Nanobody variants against a YozE SAM-like protein

The target is a YozE SAM-like domain-containing protein from Streptomyces.

Target sequence: MPKSKSFTAWLKTQADQRSAIGDLARDVSADPDWPSRKGLPGQRDYLEECGAIPAAVDALERAWVQYEAYRAAQQDA

Starting nanobody, numbered sequentially along the chain: QLQLVESGGGLVQAGGSMRLSCAASRNSNFKAMGWHRQAPGKQRELVAKIFFSSTEYADSVKGRFTISRDNTKNTVYLQMNSLKVEDTAVYYCAADDPSEKEDYWGQGTQVTVSS

Here is the predicted structure of the unmutated complex.
């Protein structure tokens, strides 16, 4: 079976969206400090330590929901 | 040693526009910067905040104020349009530095809107 992308790799493929998730994808792509190997709790903590606004944290949480759906779709193939 | 330096405040007629600027005094990797204000007899309130490319505004200023940031500098701007007497306040620049776990504040700049 083909390997699914990591969350951060998947998120970067969303950079073309004109949405909060697209904004997050572009921000993450430009951030050398992004904790790509942490899960949602670690990435949320990172954003909050950096002074994130609620919309950015909300975008992260929604992106994880979409990523889980992507992962599920890959496993069905 | 790190200082936030505001500029651009003053007196303006209602309906007018004004642009505030705030620069950090040294290189810093702030991911979040913003503006707060305090009117006489009121508590300080968030006006606008920018975090990476995301922005947040107080409901009372949405559609009239725009926060923006120079990508190559630690400088944040507040463009204030359609000003109202109720916007009269001292405006403070703020920045979060997670590496030092401190919030930094400017000295404030007075904005006065006359009717």
């Amino acid at each position: 079976m083909p390997k699914s992308k990591s969350f951060t790799a998947w998120l970067k493929t969303q950079a073309d969206q004109r949405s909060a998730i697209g904004d997050l994808a572009r921000d993450v792509s430009a951030d050398p400090d992004w904790p790509s190997r942490k899960g949602l709790p670690g990435q949320r903590d990172y954003l909050e330590e950096c002074g994130a606004i609620p919309a950015a944290v909300d975008a992260l949480e929604r992106a994880w929901v979409q990523y889980e759906a992507y992962r599920a779709a890959q496993q069905d193939a | 040693q790190l200082q936030l330096v505001e500029s651009g405040g003053g007196l303006v007629q209602a309906g007018g526009s004004m642009r505030l600027s705030c620069a950090a005094s040294r290189n810093s990797n702030f991911k979040a910067m913003g503006w707060h204000r305090q009117a006489p007899g009121k508590q300080r309130e968030l006006v606008a905040k920018i975090f990476f490319s995301s922005t947040e505004y107080a409901d009372s200023v949405k559609g009239r104020f725009t926060i923006s940031r120079d990508n190559t500098k630690n400088t944040v701007y507040l463009q204030m349009n359609s000003l109202k007497v109720e916007d009269t306040a001292v405006y403070y620049c703020a920045a979060d530095d997670p590496s030092e776990k401190e919030d930094y504040w400017g000295q404030g700049t007075q904005v006065t809107v006359s009717s």

All structures and shifts in binding described here are computed predictions, unconfirmed by measurement.

1. Do S to R at position 53 and T to I at position 55, both in CDR2, give the target a stronger partner than the starting nanobody? No, a weaker one is predicted. The binder's S53 hydrogen-bonds to target D27 through both backbone and side chain, while T55 only grazes target I53. The mutant cannot be placed reliably, so its contacts are unknown. The start remains the current lead.

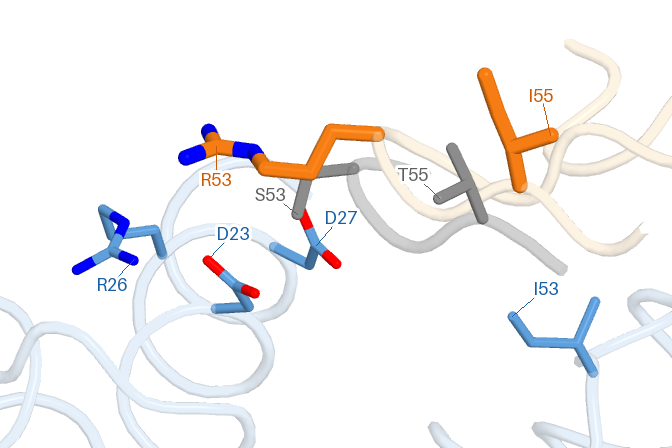
S to R at 53 and T to I at 55, with old side chains gray, new ones orange, and target D23, R26, D27 and I53 blue. Only one of the repeated predictions is pictured each time, with dashes for its possible hydrogen bonds; the text counts only contacts that most of the models share.

2. Do F to R at position 52 and T to Y at position 55 strengthen, weaken or preserve binding? They weaken it, by this prediction. The binder's F52 lies against target D27 and D31. Arginine might seem suited to those acids, but no dependable binding arrangement emerges, so the ring may matter more than charge.

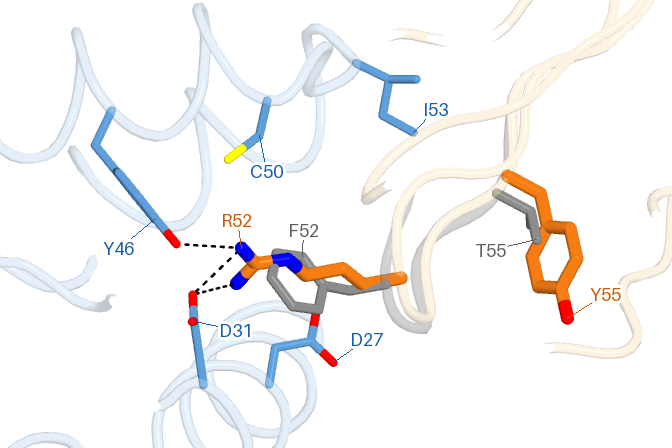
F to R at 52 and T to Y at 55, with target D27, D31 and I53.

3. Are K to G at position 31, in CDR1, and F to P at position 51 harmful or helpful? Harmful, the prediction suggests. The binder's K31 forms salt bridges with target D31 and D33, and F51 covers a largely nonpolar patch including target L47, A52, I53 and A56. Losing either side chain could explain why the mutant's placement is uncertain.

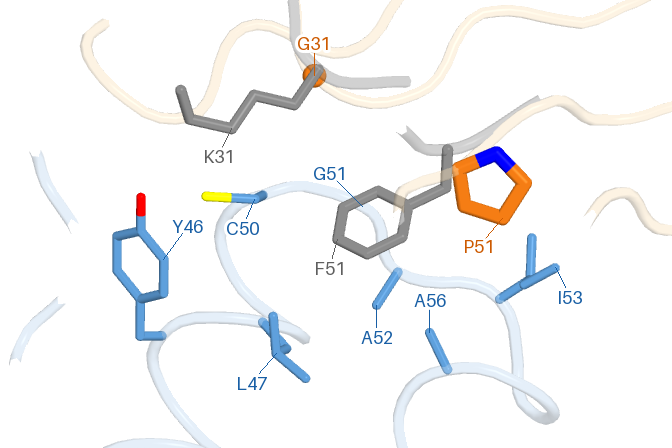
K to G at 31 and F to P at 51, laid onto the earlier design's pose, with target L47, C50 and I53.

4. Do F to W at position 51 and T to W at position 55 make a stronger partner? No, a weaker one is expected. Tryptophan may be too large for the patch that the binder's F51 occupies, but with two changes and no trustworthy pose, the cause stays open.

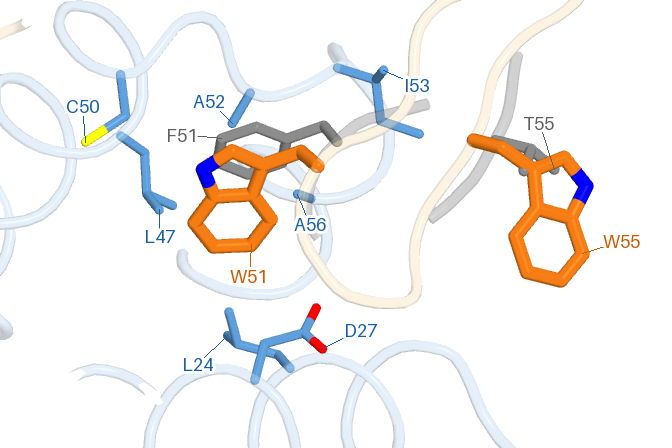
F to W at 51 and T to W at 55, with target L47, I53 and A56.

5. What is the best estimate for F to Y at position 52 with S to T at position 54? Predicted binding strengthens greatly, and this mutant becomes the current lead. The binder's Y52 keeps a ring against target D27 and D31, reaches L47 and adds a hydrogen bond to D31. Its T54 touches target I53 as serine did. The new contacts point to tyrosine, though neither change is tested alone.

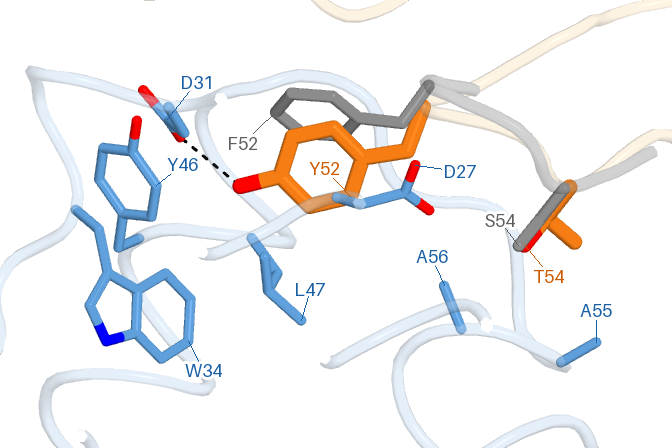
F to Y at 52 and S to T at 54, with target D27, D31, L47 and A56.

6. Do A to W at position 32 and S to R at position 53 help or harm? They harm predicted binding severely. The binder's small A32 sits against target G51, where tryptophan probably lacks room, and the serine that bonds to target D27 is also gone. The mutant's own contacts cannot be assigned with confidence.

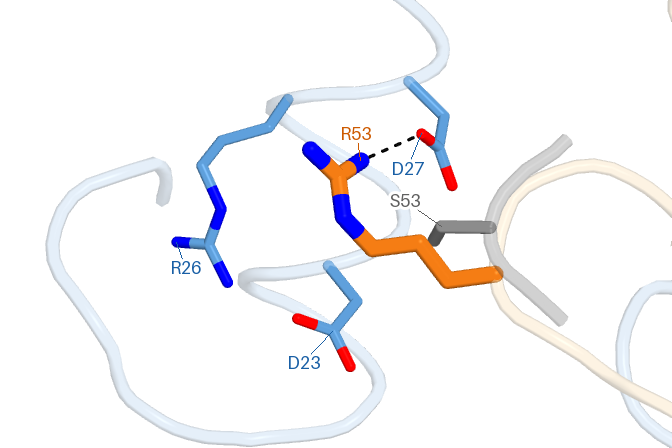
S to R at 53, with target D23, R26 and D27.

7. Does S to R at position 53 alone make a stronger partner than the current lead? No, a weaker one, as modelled. The arginine forms a salt bridge with target D27 and touches D23, but gives up serine's hydrogen bonds and approaches the target's positively charged R26. Those costs appear to outweigh the new charge pair.

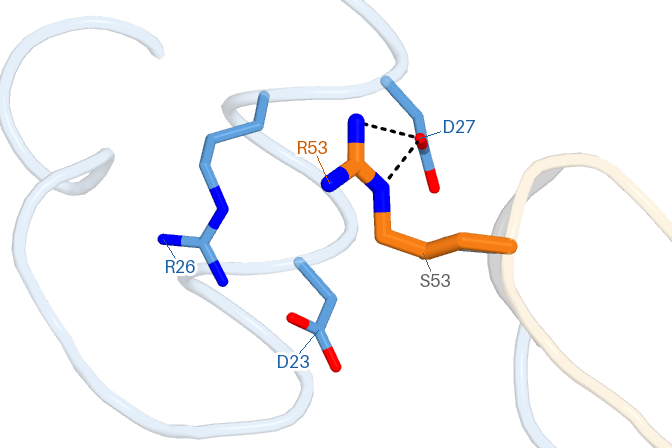
S to R at 53, with target D23, R26 and D27.

8. Do T to V at position 55 and P to L at position 98, in CDR3, strengthen, weaken or preserve binding? They roughly preserve it, by this prediction, and neither is kept. Valine, like threonine, only brushes target I53. Leucine retains proline's contacts with target E49 and C50 and adds Y46, without evident benefit.

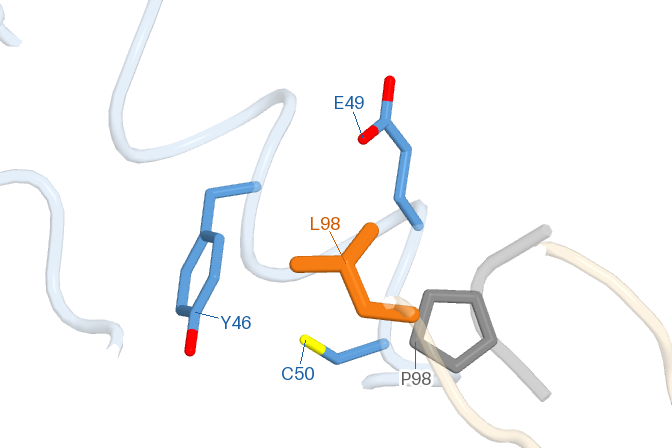
P to L at 98, with target Y46, E49 and C50.

9. Are Y to W at position 52 and D to R at position 96 harmful or helpful? Helpful, according to the prediction, and both enter the current lead. The binder's W52 keeps tyrosine's contacts and extends to target L24, V28 and W34, nonpolar neighbours suited to a larger ring. In CDR3, R96 still touches target G51, adds C50 and hydrogen-bonds to the backbone of E49. Either change, or both, could supply the gain.

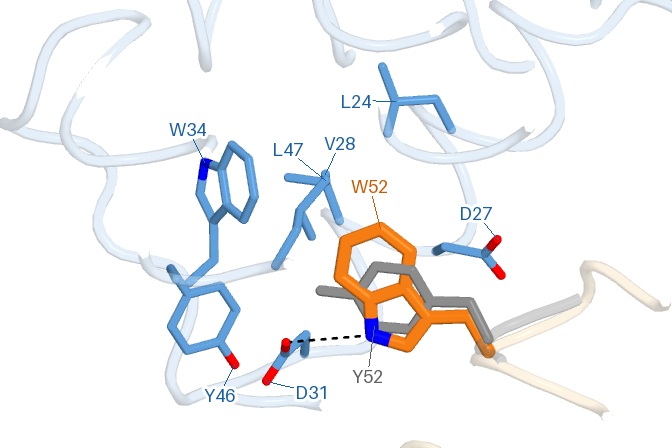
Y to W at 52, with target L24, V28, D31 and W34.

10. Do K to W at position 49 and P to H at position 98 give the target a stronger partner? No, the computed result is a weaker one. Histidine adds contact with target Y46 and a hydrogen bond to E49. Tryptophan keeps lysine's bond to the backbone of target G51, but binder positions 49 and 51 both lose their packing against target I53, which may be the greater cost.

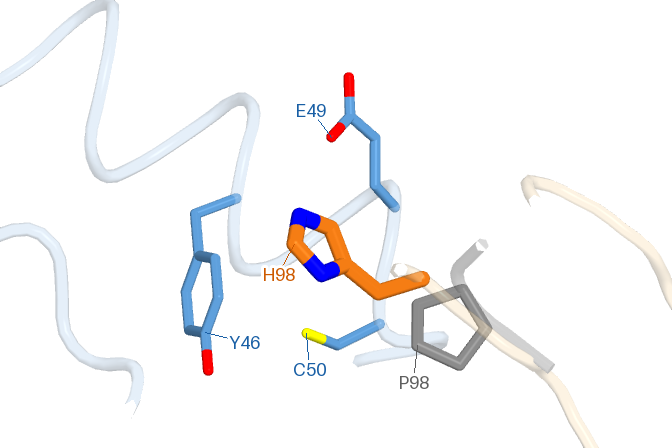
P to H at 98, with target Y46, E49 and C50.

11. How does binding respond to F to Y at position 51 with E to D at position 56? It weakens, by this prediction. The binder's Y51 hydrogen-bonds to target D31 but leaves C50, G51, A52 and A56. Its D56 trades target I53 for P54 and A55, and its W52 loses target L24 and V28. New hydrogen bonds seem not to repay the disturbed packing.

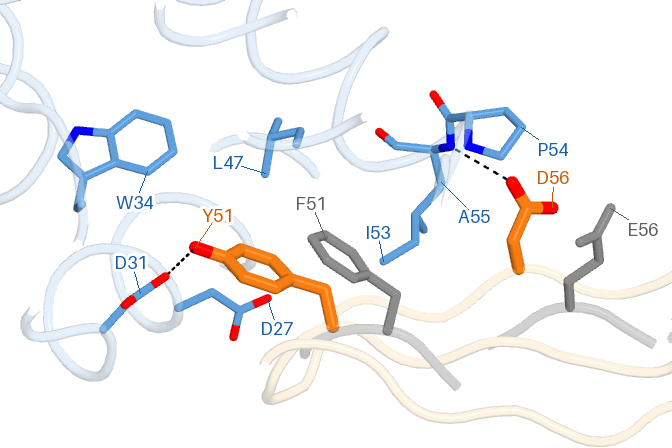
F to Y at 51 and E to D at 56, with target D31, I53, P54 and A55.

12. Are I to L at position 50 and F to I at position 51 helpful or harmful? Very harmful, as computed. The binder's I50 scarcely meets target I53, whereas F51 spans a broad patch. No reliable pose is found, but isoleucine may be a poor substitute for a flat ring despite being nonpolar.

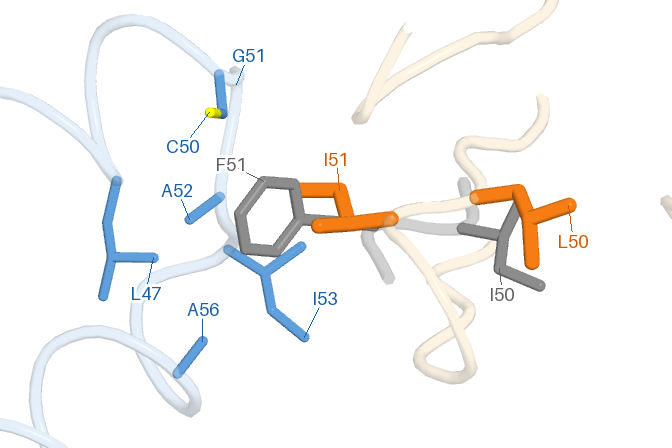
I to L at 50 and F to I at 51, with target L47, C50, I53 and A56.

13. Do K to Q at position 49 and R to N at position 96 make a stronger partner? No, a far weaker one is predicted. Glutamine still touches target I53 and asparagine target G51, but the hydrogen bonds to the target backbone at G51 and E49 vanish. The binder's W52 also loses its bond to target D31. These shorter, neutral side chains may lack the necessary reach.

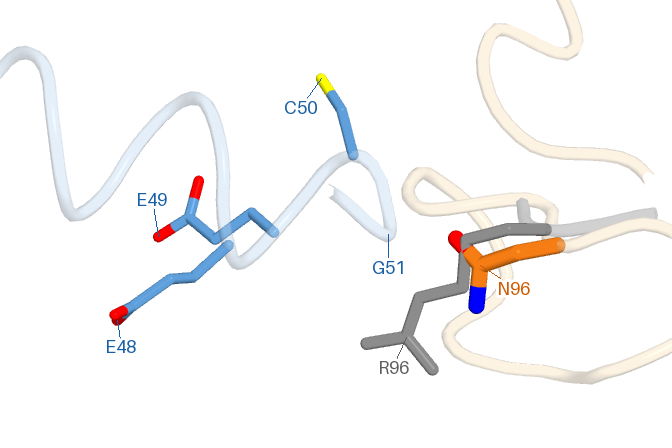
R to N at 96, with target E49, C50 and G51.

14. Do T to S at position 54 and K to R at position 101 strengthen, weaken or preserve binding? They leave predicted binding about the same, so the current lead stands. Serine loosens the contact with target I53, while arginine, in CDR3, turns simple contact with target E49 into a salt bridge. The effects may cancel, or both may be small.

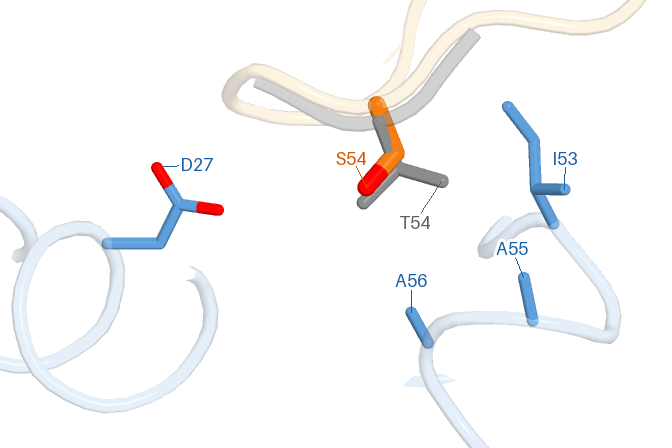
T to S at 54, with target I53, A55 and A56.

15. Is R to Y at position 96 harmful or helpful? Helpful, the prediction indicates, and this mutant becomes the current lead. Tyrosine gives up the bond to the backbone of target E49 but still covers C50 and G51. Elsewhere, the binder's T54 gains target A55, while its N29 and K31 lose polar links to target D33. A ring may fit this surface better, though the contacts alone do not explain the gain.

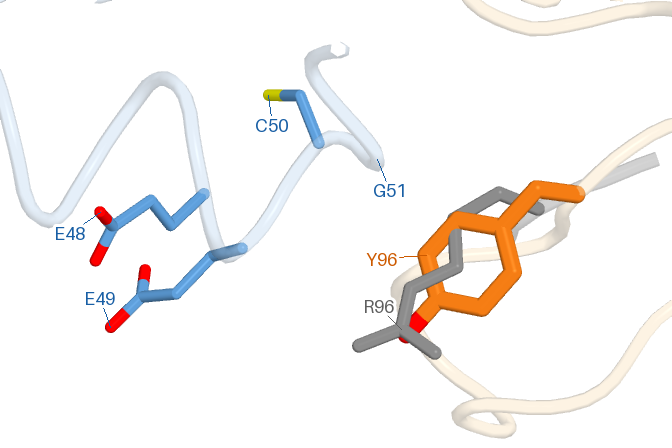
R to Y at 96, with target E49, C50 and G51.

16. Do A to N at position 32 and W to I at position 52 make a stronger partner? No, a far weaker one is expected, with no dependable pose. Isoleucine probably cannot match tryptophan's reach across target L24, V28, W34 and L47, and asparagine may crowd target G51 where alanine fits.

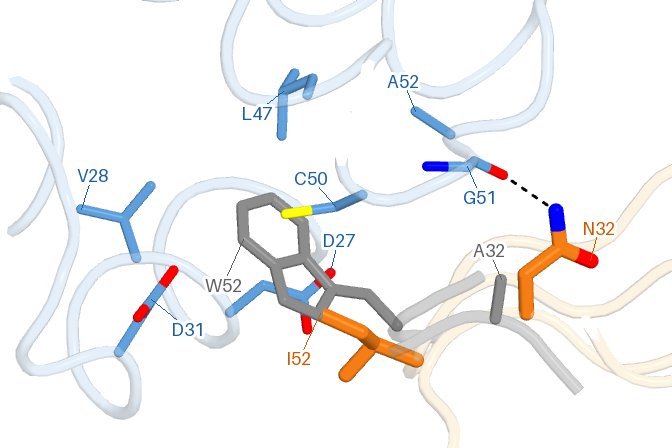
A to N at 32 and W to I at 52, with target V28, D31, L47 and G51.

The best design overall is mutant 15, predicted to bind far better than the start, with a confidently modelled interface. It carries F to W at position 52, S to T at position 54 and D to Y at position 96.

Final sequence: QLQLVESGGGLVQAGGSMRLSCAASRNSNFKAMGWHRQAPGKQRELVAKIFWSTTEYADSVKGRFTISRDNTKNTVYLQMNSLKVEDTAVYYCAAYDPSEKEDYWGQGTQVTVSS

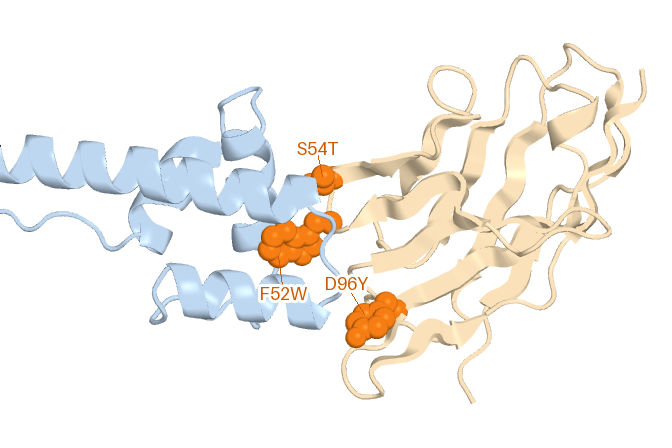
The whole final complex, with the target pale blue, the binder pale orange and side chains that differ from the start as orange spheres.

What does this target want from a binder? The predictions favor neighbouring aromatic residues in CDR2: F51 on the patch around target L47 and I53, and W52 reaching target L24, V28 and W34. They also favor Y96 over target C50 and G51, and a small A32 beside target G51. Around this core, the binder's K31 pairs with target D31, K49 bonds to the backbone of target G51, S53 bonds to target D27, and T54 rests on target I53, A55 and A56.

The predictions disfavor arginine at binder position 53, despite the nearby acids. Every mutant replacing the binder's F51, A32 or K49, or removing the ring at 52, also fares worse, although each carries a second change. An added hydrogen bond or salt bridge does not by itself promise better predicted binding, especially when existing packing is lost.